# Mutating a minibinder against a formylmethanofuran dehydrogenase subunit E domain

The target is a formylmethanofuran dehydrogenase subunit E domain-containing protein from Thermodesulfobacteriota.

Target sequence: MRSDASPELFDLLARLHGHRCPMSILGARLGLAAVEALAPLPDRKRRGRYLHRTCALDGVQVTTGCTLGNGNLEVVPRGRHRLELGLEGEPLRVAAELTEEALARGRAWLEAGRDEAILRALERCDPDEILRVERIG

Starting binder: SNFRNYDEMSKEEREELIQEMRDIAKDEGASDELVESFESQIDNGFEDFLFELFQMDPEITAEEIVEVFKKYMESQQ

Modelled complex:
């Protein structure tokens, strides 16, 4: 599975998710950022925790390989748009969390009648506009 | 505990929310056209509209929803 922010990734996500929406796209952006911050380690599976049950879960699953089905993704509802990620069997090492600006753009999408240009901007914008990454372990 | 999405609300809770939105719109001097807009949107787009808002902000208030809905309706003109 490609983990970069390619158009093919968001097309796959839309097929999995069933439509295009800001939260699913932002979930993928969180996953890509967290994976990059964790760094690739061959032959090691990731595990993750997401702090809100939303459409973002599909984006997180596609980008991280951590899924409810494979047991490597846990949902812990805290009302936070936050992904915590690490290697299987180890403490969680990184977190990616949406900014208020990301949420404001999701609201703006709806206010504009579900404007697809806003969705494409969320796919392509600088990650610093929509999320923050930190080390936690 | 307060972090429920719209799809986790009971039918009665959803109906109460919609009635609160109508009441707020009337109190703000909204026309009968705006109130009718709530009802005309119910069958296809309105519950999806609420679902999107609640997943972004699970603590969103009825007053805030009415404000977003007004802007949504302006975008349809």
């Amino acid at each position: 599975m490609r983990s970069d922010a390619s158009p093919e990734l968001f097309d796959l996500l839309a097929r999995l998710h069933g439509h295009r929406c800001p939260m699913s796209i932002l979930g993928a952006r969180l996953g890509l950022a967290a994976v990059e911050a964790l760094a690739p380690l061959p032959d090691r599976k990731r595990r993750g925790r997401y702090l809100h049950r939303t459409c973002a879960l599909d984006g997180v699953q596609v980008t991280t390989g951590c899924t409810l089905g494979n047991g490597n993704l846990e949902v812990v509802p805290r009302g936070r748009h936050r992904l915590e990620l690490g290697l299987e069997g180890e403490p969680l090492r990184v977190a990616a969390e949406l900014t208020e600006e990301a949420l404001a753009r999701g609201r703006a999408w709806l206010e504009a009648g579900r404007d697809e240009a806003i969705l494409r901007a969320l796919e392509r914008c600088d990650p610093d506009e929509i999320l923050r990454v930190e080390r936690i372990g | 505990s307060n972090f429920r999405n719209y799809d986790e609300m009971s039918k009665e809770e959803r109906e109460e929310l919609i009635q609160e939105m109508r009441d707020i719109a009337k109190d703000e001097g909204a026309s009968d056209e705006l109130v009718e807009s709530f009802e005309s949107q119910i069958d296809n787009g309105f519950e999806d509209f609420l679902f999107e808002l609640f997943q972004m902000d699970p603590e969103i208030t009825a007053e805030e929803i009415v404000e977003v809905f007004k802007k949504y309706m302006e975008s349809q003109q």

All structures and binding changes described here come from a computational model, and none is measured.

## L to R at position 53, K to V at position 71

As a result of these mutations, predicted affinity decreases. Binder R53 keeps leucine's contact with target L110 but brings a positive charge close to target R107. Binder V71 still touches target E111, without lysine's salt bridge. Added repulsion and lost attraction may both contribute, and the starting design remains the parent.

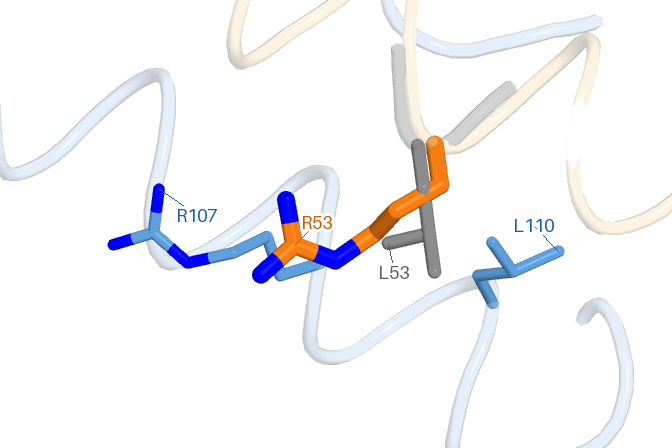
L to R at binder position 53, with the old side chain gray, the new one orange, and target R107 and L110 blue. Only one of the repeated predictions is pictured each time, with dashes for its possible hydrogen bonds; a bond that most other predictions lack is treated as absent in the text.

## E to L at position 52, Q to R at position 55

The model places this variant far below the parent. In the parent's third helix, E52 lies against target W109 and L110, while Q55 contacts target M23, T54 and C55 and hydrogen-bonds to the C55 backbone. The variant cannot be positioned reliably on the target, so its contacts offer no explanation.

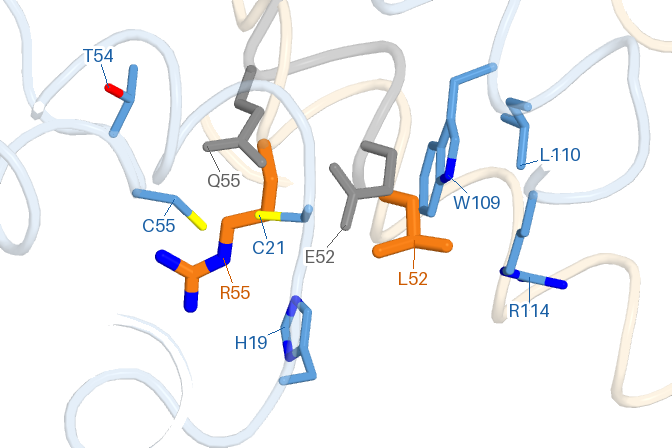
E to L at binder position 52 and Q to R at 55, with target T54, C55, W109 and L110.

## L to F at position 53, Y to V at position 72

Following these mutations, the binder is predicted to bind much more weakly. Binder F53 reaches target R107 as well as L110. In the fourth helix, V72 contacts target E111 where tyrosine contacted target G113, and binder S75 leaves target A112. A short, branched side chain may seat this helix poorly, though neither mutation is tested alone.

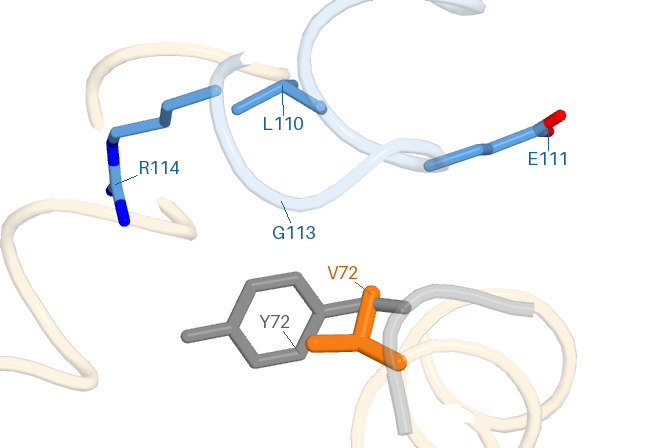
Y to V at binder position 72, with target L110, E111, G113 and R114.

## F to T at position 3, Q to W at position 55

This variant's predicted affinity sinks below the parent's. Binder F3 rests on target loop residues R78 and G79, whereas threonine only grazes G79. Binder W55 gains a backbone hydrogen bond to target H52 but gives up target M23 and the hydrogen bond to target C55. Binder F51 also leaves C55. Either site could account for the decline.

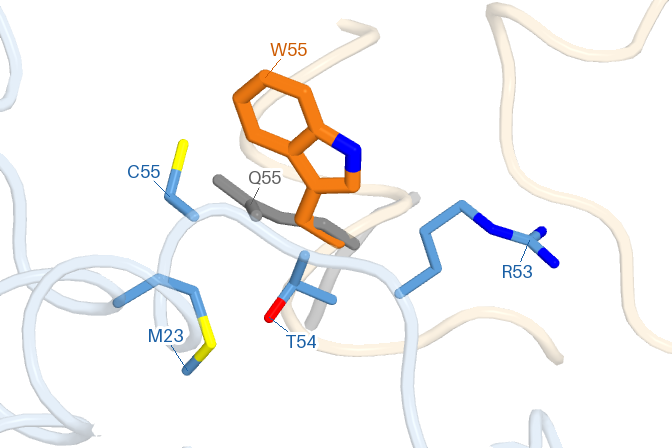
Q to W at binder position 55, with target M23, R53, T54 and C55.

## G to F at position 45, D to N at position 48

With these mutations engineered in, the binder is expected to be a looser partner. Position 45 has no stable target contact before or after, and position 48 only brushes target R114. The contacts do not explain the loss, although replacing a flexible glycine might strain the binder's loop.

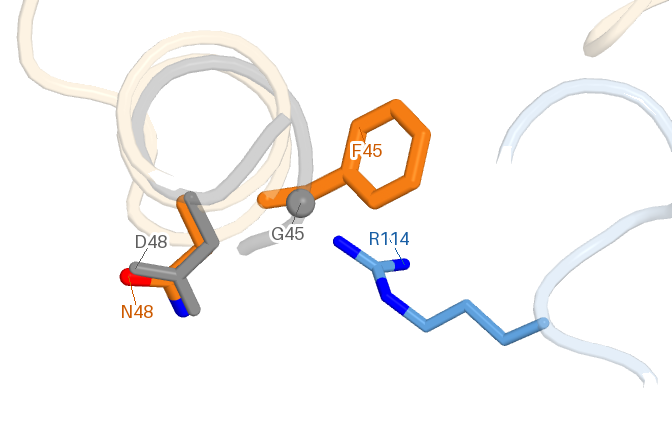
G to F at binder position 45 and D to N at 48, with target R114.

## K to L at position 71, Y to I at position 72

The prediction for this pair is a steep decline from the parent. Binder L71 loses both the packing and the salt bridge with target E111. Binder I72 leaves target G113 and only skims L110 and E111, while binder M56 loses its backbone hydrogen bond to target H81. Aliphatic side chains appear to replace this charge and ring poorly.

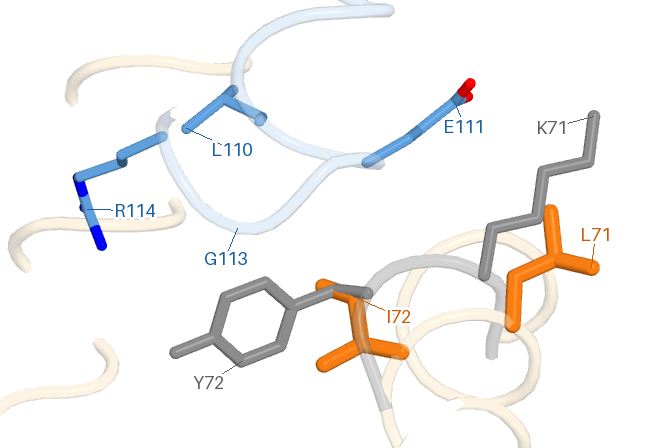
K to L at binder position 71 and Y to I at 72, with target L110, E111, G113 and R114.

## D to E at position 57, Y to F at position 72

As a result of these mutations, predicted affinity increases. Binder E57 keeps the salt bridge to target R107, and binder F72 keeps a ring against target G113. With the partners unchanged, the cause is uncertain: the longer acid may reach more comfortably, or the ring may sit better without its hydroxyl. Both mutations pass into the new parent.

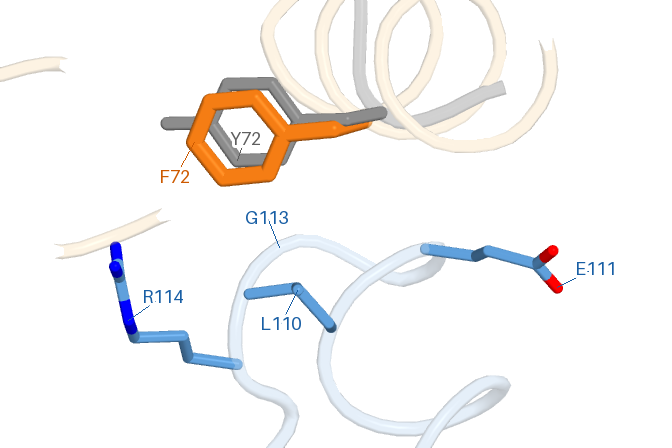
Y to F at binder position 72, with target L110, E111, G113 and R114.

## E to D at position 52, K to R at position 71

Modelling against the target places this variant below the parent. Binder D52 adds contact with target L110 and a salt bridge to target R114. Binder R71 still pairs with target E111 but approaches the positive target R107, and binder Q55 loses target M23 and H52. Both charges are conserved, which suggests that side-chain length and shape matter too.

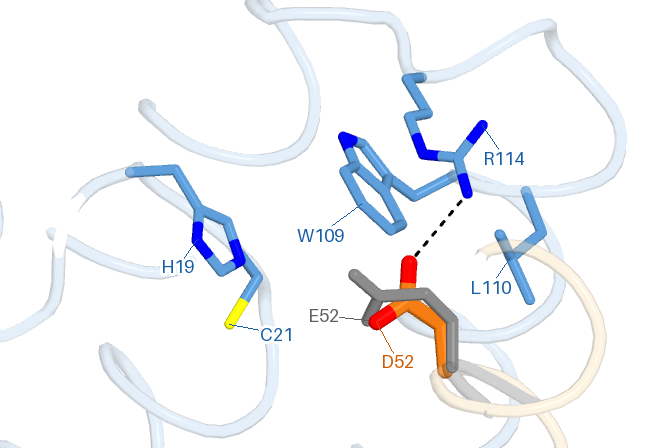
E to D at binder position 52, with target W109, L110 and R114.

## D to W at position 48, F to H at position 72

Following these mutations, the binder is predicted to bind about as strongly as before. Binder W48 reaches target H19, and binder H72 trades packing against target G113 for a hydrogen bond to the backbone of target L110. The changes may each be neutral or may cancel, and neither is kept.

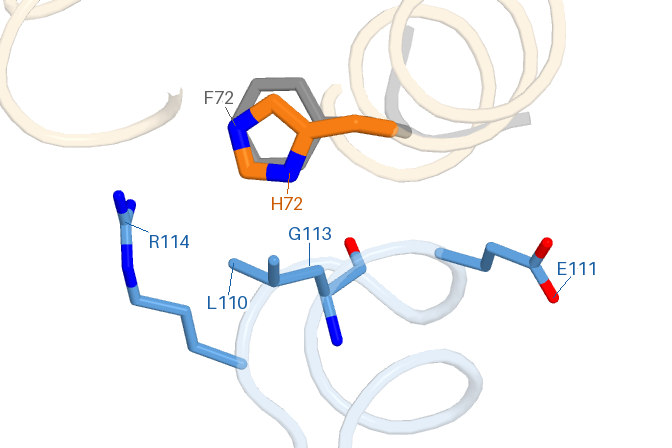
F to H at binder position 72, with target L110, E111, G113 and R114.

## R to K at position 14, F to Y at position 69

This variant's predicted affinity rises above the parent's. Neither position holds a steady contact with the target before or after, but binder F72 now also lies against target R114. An indirect effect through the packing of the binder's helices is plausible, though it cannot be assigned to either mutation. This variant becomes the parent.

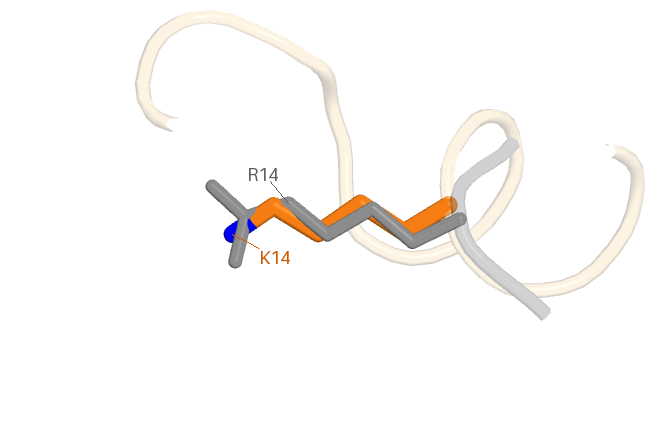
R to K at binder position 14, with no target residue near enough to draw.

## F to Y at position 3, D to E at position 23

With these mutations built in, the binder is expected to be an essentially unchanged partner. Binder Y3 keeps target R78 and G79 and adds P77, while binder position 23 stays out of the interface. The target loop seems to accept either ring. The parent is retained.

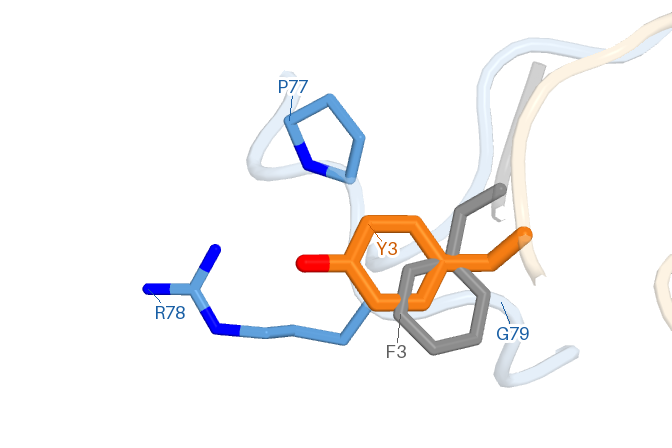
F to Y at binder position 3, with target P77, R78 and G79.

## F to W at position 3, E to K at position 52

The affinity prediction here is a large drop from the parent. Binder W3 extends onto target H52 and P77. Binder K52 still contacts target W109 and L110 but loses the salt bridge that E52 makes to target R114 in this parent, and binder D48 pairs with R114 instead. Binder Q55 loses target M23 and H52. Charge reversal is a plausible cost, as is displacement by the bulkier ring.

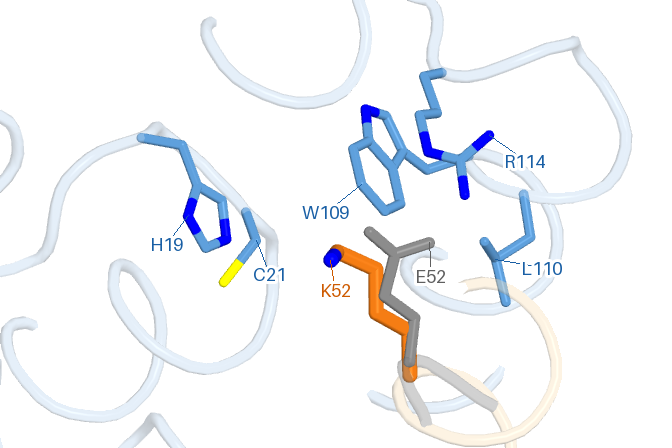
E to K at binder position 52, with target W109, L110 and R114.

## E to Q at position 8, Q to L at position 76

With these mutations, predicted affinity holds. Binder Q8 stays against target R53 without the salt bridge, and binder position 76 still only grazes target G113. That bridge may be dispensable, perhaps because binder D7 also pairs with R53. Neither mutation is carried forward.

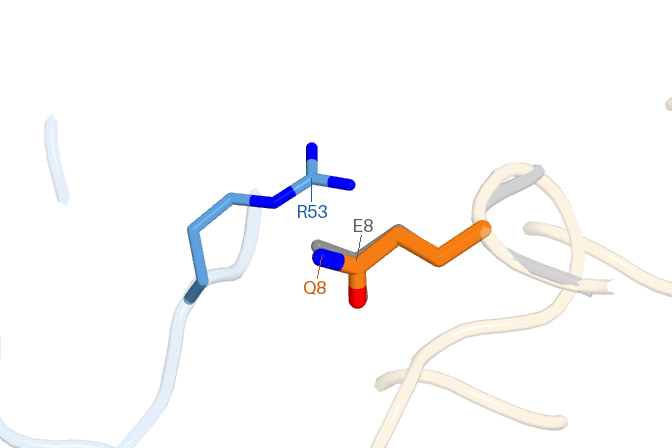
E to Q at binder position 8, with target R53.

## D to N at position 43, S to A at position 75

The model places this variant roughly level with the parent. Binder position 43 has no lasting target contact in either form. Binder A75 still touches target A112 but lacks the hydroxyl that bonded to the backbone of target G113, suggesting that this hydrogen bond adds little. The parent stays.

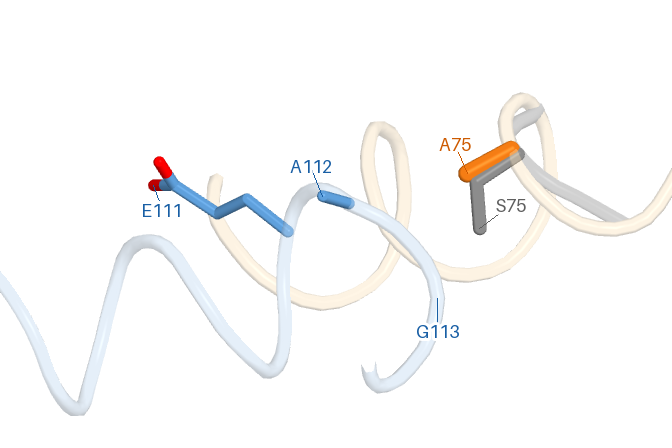
S to A at binder position 75, with target E111, A112 and G113.

## D to E at position 7, F to Y at position 72

Following these mutations, modelled binding is weaker. Binder E7 loses aspartate's salt bridge to target R53 despite having the same charge. Binder Y72 stays on target G113 but hydrogen-bonds to target R114 instead of packing against it. The result fits a preference for F over Y, although the lost bridge could also explain it.

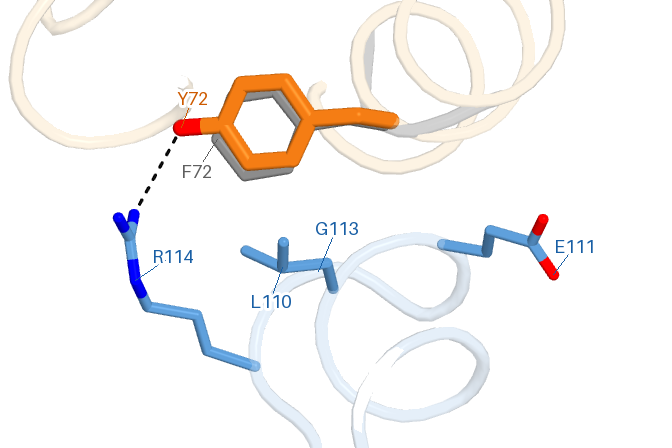
F to Y at binder position 72, with target L110, E111, G113 and R114.

## F to E at position 3, V to W at position 68

This variant's computed affinity sinks far below the parent's. Binder position 3 shifts from target R78 and G79 to H52 and P77, while binder W68 keeps valine's partners, target R107 and E111. Salt bridges from binder D7 to target R53 and from binder E52 to target R114 disappear. Such scattered losses suggest that the whole binder sits differently.

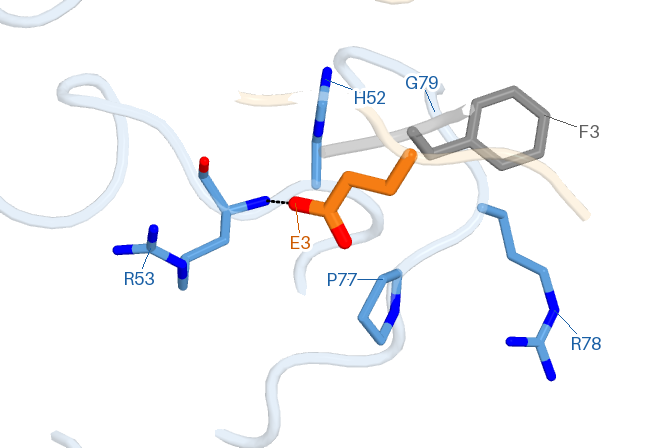
F to E at binder position 3, with target H52, P77, R78 and G79.

## E to N at position 52, V to P at position 68

If these mutations are introduced, the binder is expected to be a much looser partner. Binder N52 cannot form the salt bridge to target R114, and binder P68 loses target R107. Proline probably distorts the fourth helix, which would explain why binder K71 loses its bridge to target E111 and binder F72 leaves target G113.

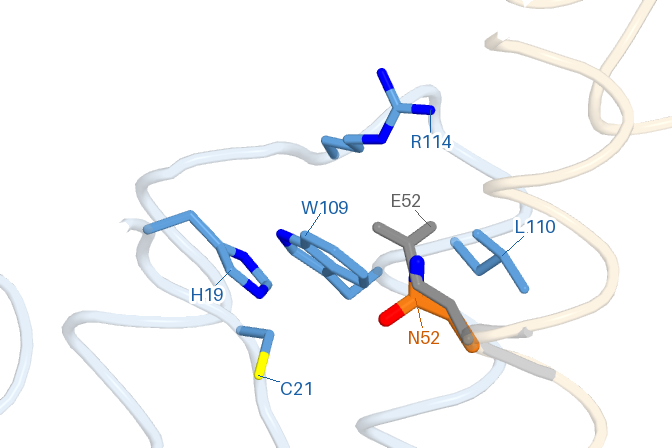
E to N at binder position 52, with target W109, L110 and R114.

## F to V at position 3, E to Q at position 52

The prediction for this pair is a decline from the parent. Binder V3 leaves target R78 and G79 and only brushes H52. Binder Q52 preserves contact with target W109 and L110 but loses the bridge to R114. Binder D48 takes up that pairing, apparently without making up for the missing ring, the missing charge, or both.

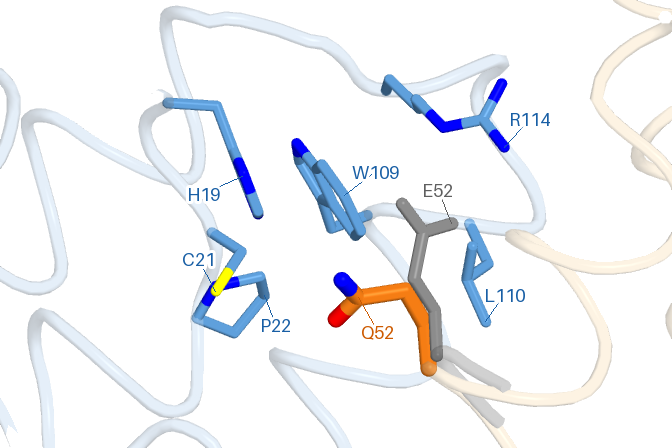
E to Q at binder position 52, with target W109, L110 and R114.

## S to E at position 37, F to Y at position 72

As a result of these mutations, predicted affinity decreases. Binder position 37 stays out of the interface, while Y72 keeps target G113 and exchanges target R114 for E111. Binder E52 also loses its bridge to R114. This again points toward phenylalanine at 72, though an indirect effect of binder E37 remains possible.

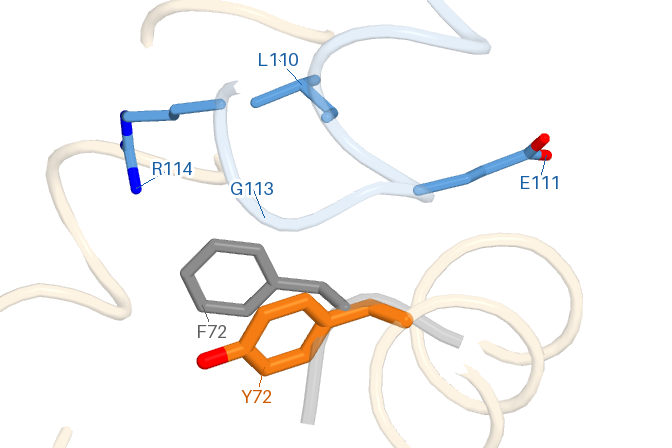
F to Y at binder position 72, with target L110, E111, G113 and R114.

## The final design and what the target favors

The design with the best predicted binding carries R to K at position 14, D to E at position 57, F to Y at position 69 and Y to F at position 72.

Final binder: SNFRNYDEMSKEEKEELIQEMRDIAKDEGASDELVESFESQIDNGFEDFLFELFQMEPEITAEEIVEVYKKFMESQQ

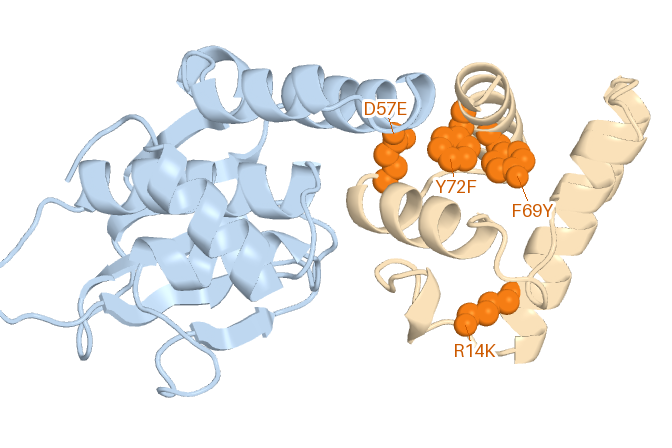
The final complex, with the target pale blue, the binder pale orange and side chains that differ from the start as orange spheres.

Every variant changes a pair of residues, so preferences at single positions are inferences. In the binder's third helix, the predictions favor E52 against target W109, L110 and R114, L53 against target L110, and Q55 bonded to the backbone of target C55. Binder F49, F51 and M56 add hydrophobic packing but are never varied. Just beyond the helix, an acid at 57 pairs with target R107.

In the fourth helix, they favor a compact V68, K71 paired with target E111, and a ring at 72, with phenylalanine resting on target G113 and R114 and histidine apparently tolerated. Near the binder's N terminus, they favor F or Y at 3 against target R78 and G79, and D7 paired with target R53. The binder's charge at 8 and hydroxyl at 75 seem dispensable.

The predictions argue against non-aromatic residues at binder positions 3 and 72, tryptophan or proline at 68, bulky replacements at 55, positive charge near target R107, and every tested substitute for binder E52 or K71, even those that keep the charge.